# Refining a nanobody against PpsA

The target, from the cyanobacterial phthiocerol synthesis polyketide synthase type I PpsA: MSREKIEQWLTDRLASLLGVDREDIDLEKSIFTYGLDSSVALSLTGELEAMLGLELDPILFWEYPKISELSEYLVAELAQK

The starting nanobody (VHH): QVQLVESGGGVVQPGRSLRLSCAASGSTSGLVLMGWYRQAPGKQRELVASISIYTGRINYADSVKGRFTISRDNSKNTMYLQMNSLKPEDTAVYYCYALLVEYEGGRIIYMIDYWGQGTQVTVSS

Predicted starting complex, target first:
């Protein structure tokens, strides 16, 4: 799974879950500017785990709050798998 | 239950500093993150700064980077927000925030958000 595909997936899912136009999502802005809360973070973590085959901690949305940073982290985790 | 007690808010002139404190008490096992949110009149609540309890990783909103510093006492569930070079746009109610997790079978099964009552910060000439 490439970094670009993960970024695309996150953009699409956050747009859908948070009710934001996809074109308004900036990979370099904190996703908390779009209204992310802990319940969405937990749900989205479960989807990421299923898609990537990883065990993930939903706190990583607070640790890597930009889509670009989170995607880079996830690519690194996949390389260690 | 977790109780969050904030202090340190006030009214200051632009360019001045304030330091906010937040103490977490009660059933704090499972605490994974502490942070500060703020809400200005007519705006949505926004995450200002956070610190991960186990990794120490810190994040700031872009609007406060280089001006605000979050820190935490390593031996206690107390955190601080040093706010330097304050601007009128920093005017808001600041809320202490704590995030706890619950595990089942070694996996996180849900998260619990705790909020303080808020402390007013007003930056005006």
């Amino acid at each position: 799974m490439s970094r670009e595909k993960i970024e695309q997936w996150l953009t699409d899912r956050l747009a859908s879950l948070l009710g934001v136009d996809r074109e308004d999502i900036d990979l370099e802005k904190s996703i908390f500017t779009y209204g992310l809360d802990s319940s969405v973070a937990l749900s989205l973590t479960g989807e990421l785990e299923a898609m990537l085959g990883l065990e993930l901690d939903p706190i990583l949305f607070w640790e890597y709050p930009k889509i670009s940073e989170l995607s880079e982290y996830l690519v690194a985790e996949l390389a260690q798998k | 239950q977790v109780q969050l007690v904030e202090s340190g808010g006030g009214v200051v002139q632009p360019g001045r500093s304030l330091r906010l404190s937040c103490a977490a008490s009660g059933s704090t096992s499972g605490l994974v993150l502490m942070g500060w949110y703020r809400q200005a009149p007519g705006k949505q609540r926004e995450l200002v700064a956070s610190i991960s309890i186990y990794t120490g990783r810190i994040n700031y909103a872009d609007s406060v980077k280089g001006r605000f510093t979050i820190s935490r006492d390593n031996s206690k569930n107390t955190m601080y927000l040093q706010m330097n070079s304050l601007k009128p746009e920093d005017t808001a109610v600041y809320y202490c925030y704590a995030l706890l997790v619950e595990y089942e079978g070694g996996r996180i099964i849900y998260m619990i958000d705790y909020w303080g009552q808020g402390t007013q910060v007003t930056v005006s000439s």

The site spans target helices bearing Phe32, Ser38, Leu42, Pro58, Ile59, Trp62 and Glu63, and loops bearing Asp57, Tyr64 and Pro65. Numbering is sequential along each chain. All structures and outcomes here come from a prediction model, and real binding may differ.

## Trial 1: V32L and R107K

The binder's Val32, in CDR1, rests on target Ile59, while Arg107, in CDR3, has no stable partner. The variant ranks worse. Leu32 still meets Ile59 and Lys107 stays free, but binder Ser52 stops packing against target Glu63. Extra bulk at 32 may shift the neighbouring loop.

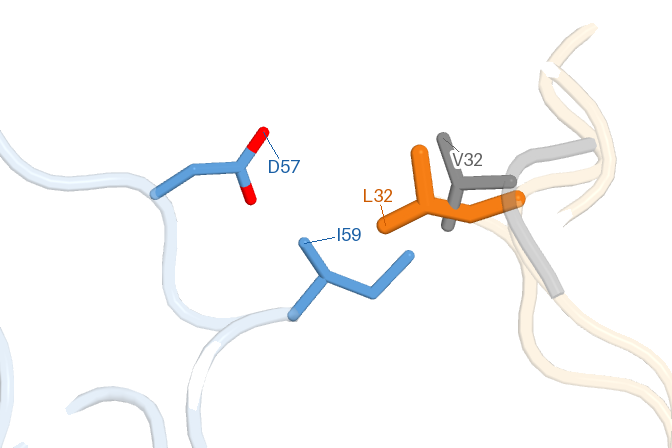
V32L beside target Asp57 and Ile59, with the old side chain gray, the new one orange and target residues blue. Dashes in these pictures mark polar contacts in a single prediction; some don't hold up in repeat predictions, and the text doesn't count them.

## Trial 2: R107Y and M111W

Arg107 is unpaired, and Met111 in CDR3 lies against target Ser38, Leu42 and Pro58. These replacements rank worse. Tyr107 finds no partner, Trp111 trades Ser38 and Pro58 for Ser39, and binder Ser52 loses its hydrogen bond to Glu63. The rigid indole may be too large here.

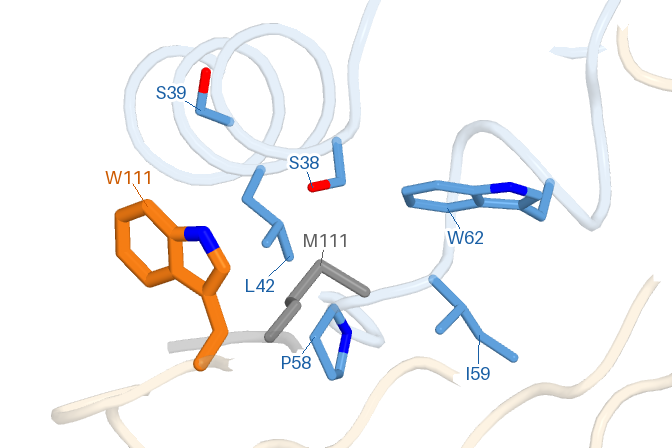
M111W among target Ser38, Ser39, Leu42 and Pro58.

## Trial 3: R57K and Y97S

Arg57 in CDR2 hydrogen-bonds to the backbone of target Glu63 and packs against Glu63 and Tyr64; Tyr97 in CDR3 grazes target Ser38 and Trp62. The result ranks worse. Lys57 keeps only the packing, Ser97 loses contact, and binder Ser52 releases Glu63. A looser hold on Glu63 may be the cost.

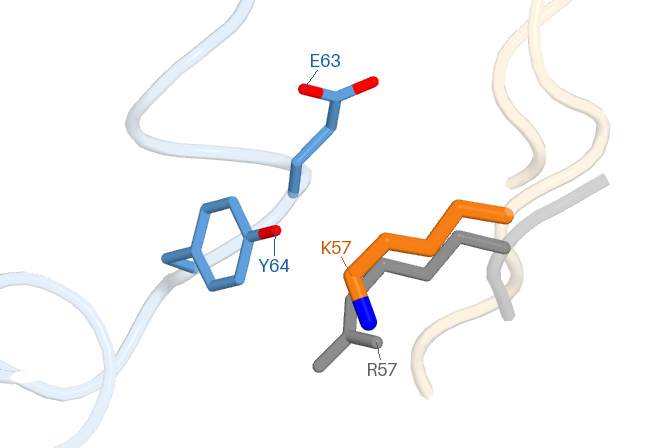
R57K beside target Glu63 and Tyr64.

## Trial 4: L33I and T55S

Leu33 in CDR1 touches target Trp62, and Thr55 in CDR2 hydrogen-bonds to target Glu63. This pair ranks better and is carried forward. Ile33 reaches Ile59 as well as Trp62, Ser55 preserves the bond, and binder Tyr103 gains a hydrogen bond to target Asp57. Isoleucine's branching may fit this hydrophobic patch more closely.

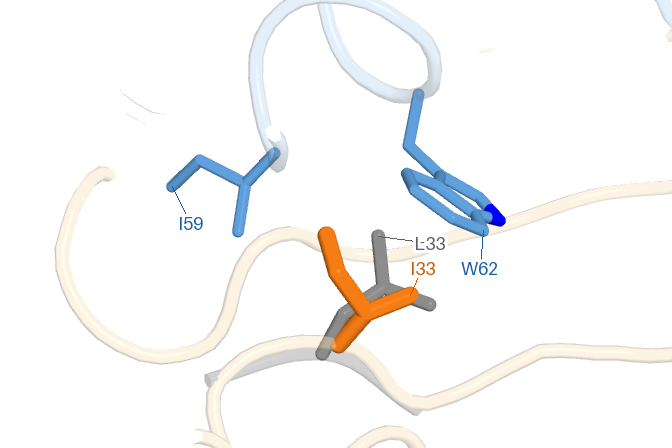
L33I against target Ile59 and Trp62.

## Trial 5: Y54R and I108V

Tyr54 in CDR2 lacks a lasting contact, while Ile108 in CDR3 sits against target Asp57 and Pro58. The variant ranks better, so both replacements stay. Arg54 forms a salt bridge with Asp57, and the smaller Val108 retains Pro58. Placing a positive charge by this acidic residue plausibly helps.

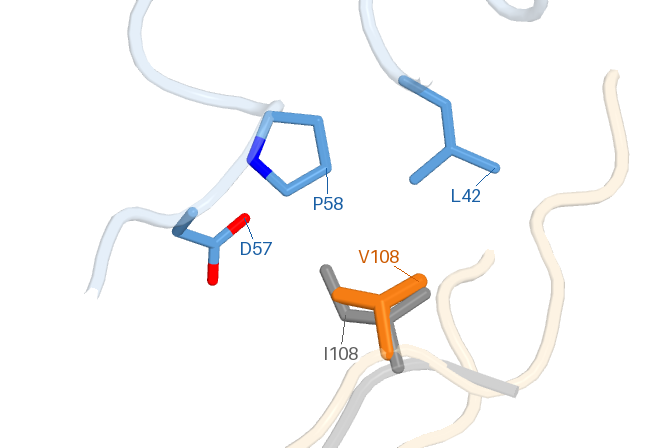
I108V near target Leu42, Asp57 and Pro58.

## Trial 6: Y97R, L99D and D113Y

In CDR3, Tyr97 and Leu99 pack against target Trp62, and Asp113 hydrogen-bonds to target Ser38. Against the best design so far, this ranks far worse. No reliable binding pose emerges. Charges beside a hydrophobic ring and a lost hydrogen bond could both contribute.

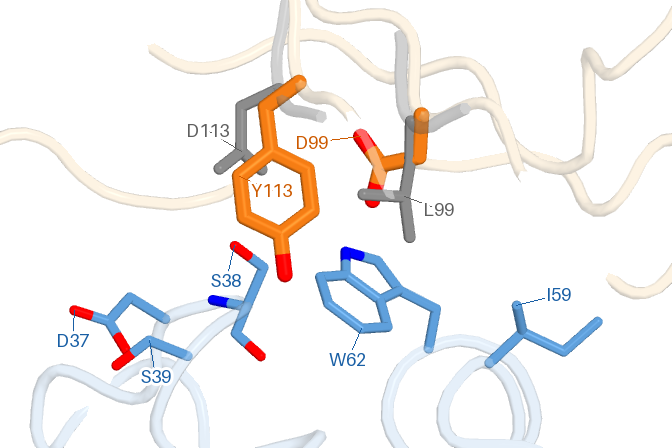
D113Y and L99D, overlaid on the earlier design's pose, near target Ser38, Ile59 and Trp62.

## Trial 7: V32A, Y103R and M111L

Val32 touches target Ile59, Tyr103 in CDR3 hydrogen-bonds to Asp57, and Met111 contacts Leu42, Pro58 and Trp62. The trio ranks better and becomes the best design so far. Ala32 keeps Ile59, Arg103 forms a salt bridge with Asp57, and Leu111 fits against Ser38, Leu42 and Pro58. Binder Arg107 also pairs with target Glu49. Charge matching may help, though no replacement is tested alone.

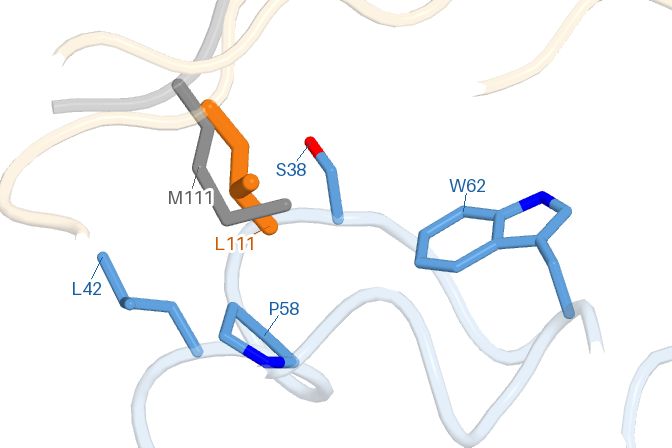
M111L among target Ser38, Leu42, Pro58 and Trp62.

## Trial 8: S55R and R57I

Ser55 and Arg57 both hydrogen-bond to target Glu63, the latter through its backbone. The variant ranks about the same and is not kept. Arg55 makes a salt bridge with Glu63, but Ile57 loses the backbone bond and Tyr64, and binder Arg54 leaves Asp57 and Ile59. Gains and losses may cancel.

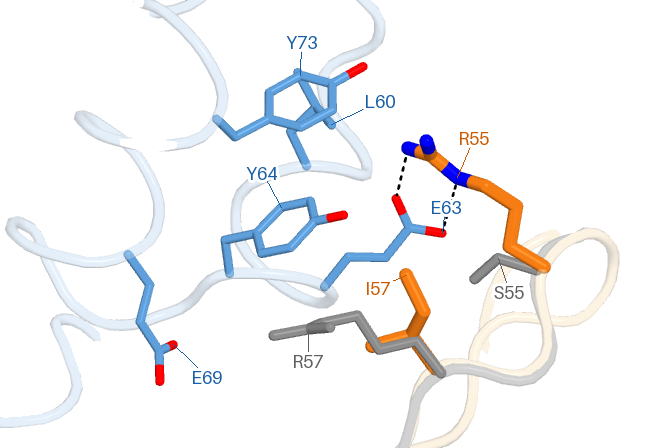
R57I and S55R near target Glu63 and Tyr64.

## Trial 9: I33M and R54N

Ile33 packs against target Ile59 and Trp62; Arg54 now touches Ile59 and forms salt bridges with Asp57 and Glu63. With these replacements, the design ranks far worse. Met33 retains only Trp62, the short, neutral Asn54 has no steady partner, and binder Ala32 slips off Ile59. Losing both charge pairing and cover for Ile59 probably explains the drop.

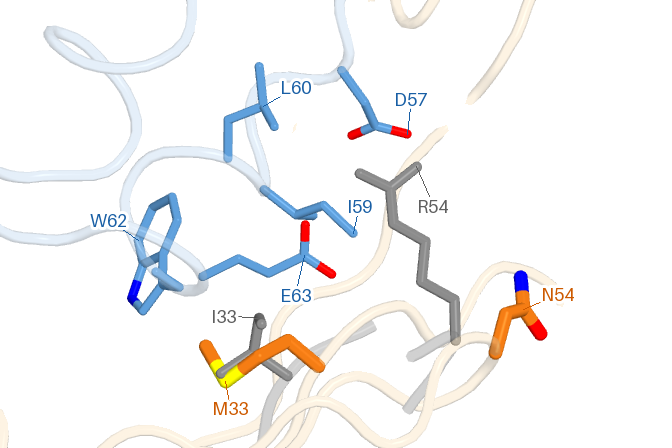
R54N and I33M near target Asp57, Ile59, Trp62 and Glu63.

## Trial 10: S52T and S55E

Both CDR2 serines donate hydrogen bonds to target Glu63. Replacing them ranks worse. Thr52 and Glu55 only brush Glu63, while binder Ala32 loses Ile59 and Arg54 loses Asp57. Glu55 probably repels the target's carboxylate, and threonine's methyl may crowd position 52.

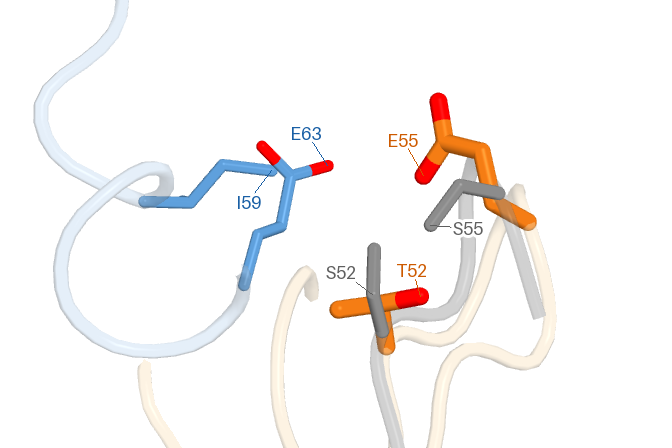
S52T and S55E near target Ile59 and Glu63.

## Trial 11: Y97W, R107Y and Y110W

Tyr97 leans on target Trp62, Arg107 pairs with Glu49, and Tyr110 in CDR3 skims Leu42. This combination ranks far worse. The tryptophans add no partners, Tyr107 gives up the salt bridge, and binder Ala32 and Arg54 lose Ile59 and Asp57, respectively. Larger rings may disturb how the loops sit.

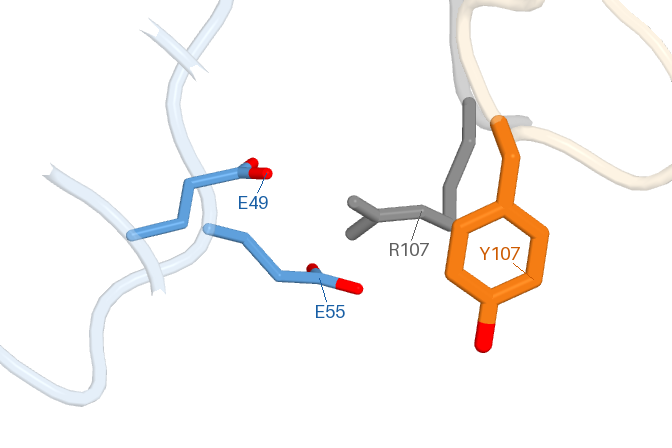
R107Y near target Glu49 and Glu55.

## Trial 12: Y97L and R103S

Tyr97 contacts target Trp62, and Arg103 pairs with Asp57. The new design ranks worse. Leu97 scarcely reaches Trp62 and Ser103 loses contact; binder Arg54 also loses its bridge to Glu63, and Leu111 leaves Leu42. The shorter side chains probably cannot span the same gaps.

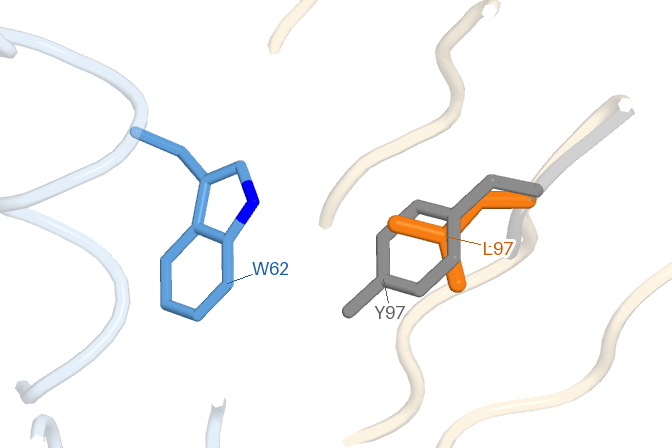
Y97L beside target Trp62.

## Trial 13: A32Y, I33Y and V108F

Ala32 and Ile33 cover target Ile59, Ile33 also meets Trp62, and Val108 touches Pro58. The aromatic version ranks far worse. These contacts persist and Phe108 adds Leu42, but the binder's Leu47 loses target Phe32, its Asn59 loses a bond to the Trp62 backbone, and its Leu111 leaves Leu42. The rings may wedge the surfaces apart.

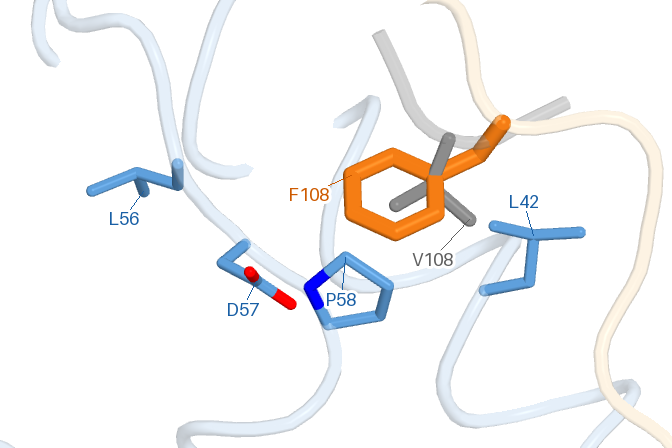
V108F near target Leu42, Asp57 and Pro58.

## Trial 14: R57K and V108T

Arg57 holds target Glu63 and Tyr64, and Val108 rests on Pro58. The ranking is essentially unchanged, and neither replacement is kept. Lys57 preserves the backbone hydrogen bond this time and Thr108 still meets Pro58, though binder Arg54 leaves Asp57. Lysine thus seems tolerable, suggesting that Y97S contributed to the decline in trial 3.

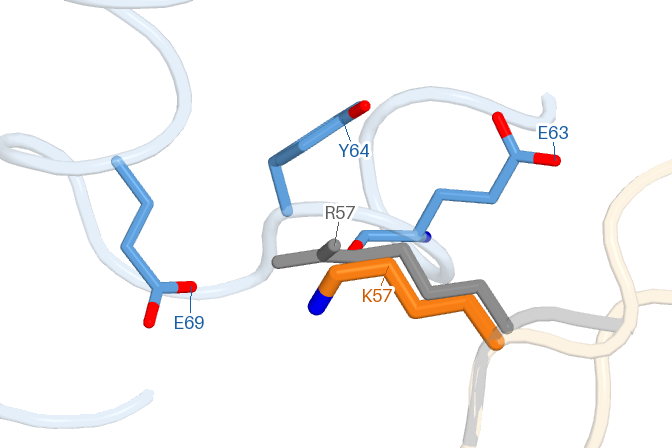
R57K near target Glu63, Tyr64 and Glu69.

## Trial 15: M34I and Y110G

Met34 in CDR1 has no regular target contact, and Tyr110 only grazes target Leu42. The pair ranks better and is retained. Neither new residue gains a partner, and binder Arg107 loses its bridge to Glu49. The contacts do not explain the improvement; internal packing or loop shape might.

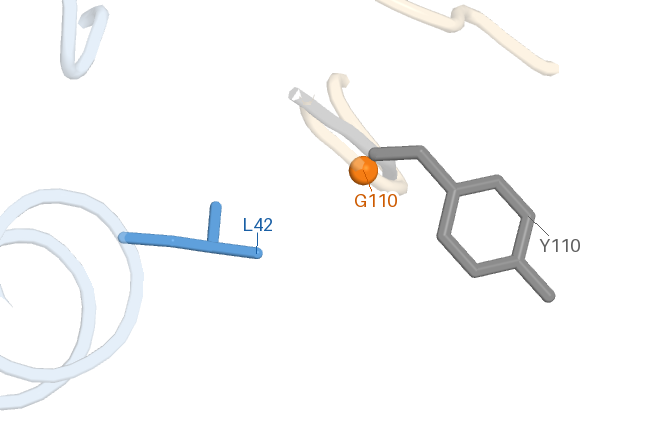
Y110G beside target Leu42.

## Trial 16: S50R, R57G and L111W

Ser50 in CDR2 lightly touches target Trp62, Arg57 holds Glu63 and Tyr64, and Leu111 meets Ser38, Leu42 and Pro58. The variant ranks far worse, and its placement on the target is uncertain. Crowding at 50 and 111, with a side chain removed at 57, may disrupt the fit.

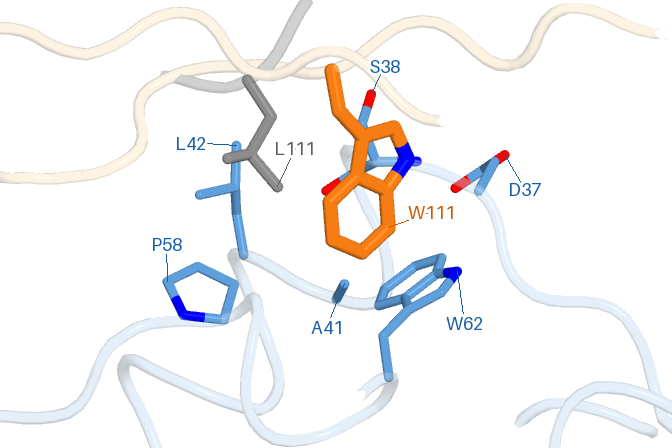
L111W near target Ser38, Leu42, Pro58 and Trp62.

## The resulting design

The best design overall comes from trial 15: QVQLVESGGGVVQPGRSLRLSCAASGSTSGLAIIGWYRQAPGKQRELVASISIRSGRINYADSVKGRFTISRDNSKNTMYLQMNSLKPEDTAVYYCYALLVEREGGRVIGLIDYWGQGTQVTVSS

It carries V32A, L33I, M34I, Y54R, T55S, Y103R, I108V, Y110G and M111L, ranks far better than the start, and has a confidently predicted interface.

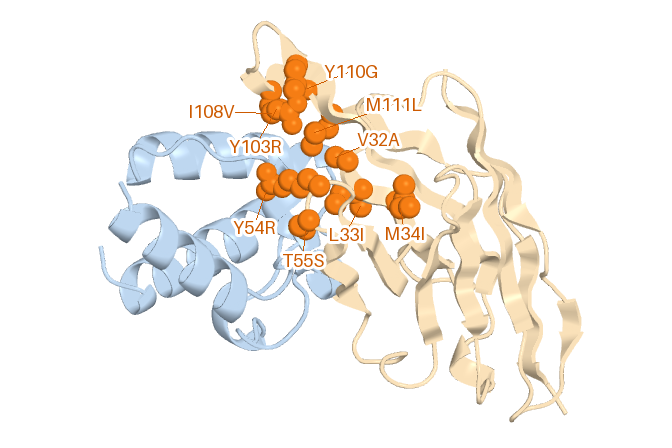
The final complex, with the target pale blue, the binder pale orange and side chains that differ from the start as orange spheres.

## What this target wants

The predictions favor aliphatic side chains on the hydrophobic patch: binder Ala32 and Ile33 on target Ile59, Ile33 and Leu99 on Trp62, Val108 on Pro58, and Leu111 on Leu42 and Pro58. In the framework, binder Leu47 covers target Phe32 and Tyr37 hydrogen-bonds to Trp62.

The acidic residues favor hydrogen-bond donors and positive charge. Binder Ser52, Ser55 and Arg54 engage the target's Glu63 side chain, Arg57 and Asn59 bond to its backbone, and Arg103 pairs with target Asp57. Binder Asp113 adds a hydrogen bond to target Ser38.

The predictions argue against large rings at binder positions 32, 33, 108, 110 and 111, negative charge at 55 or 99, and replacing Tyr97. Since every trial combines replacements, these individual preferences remain inferences.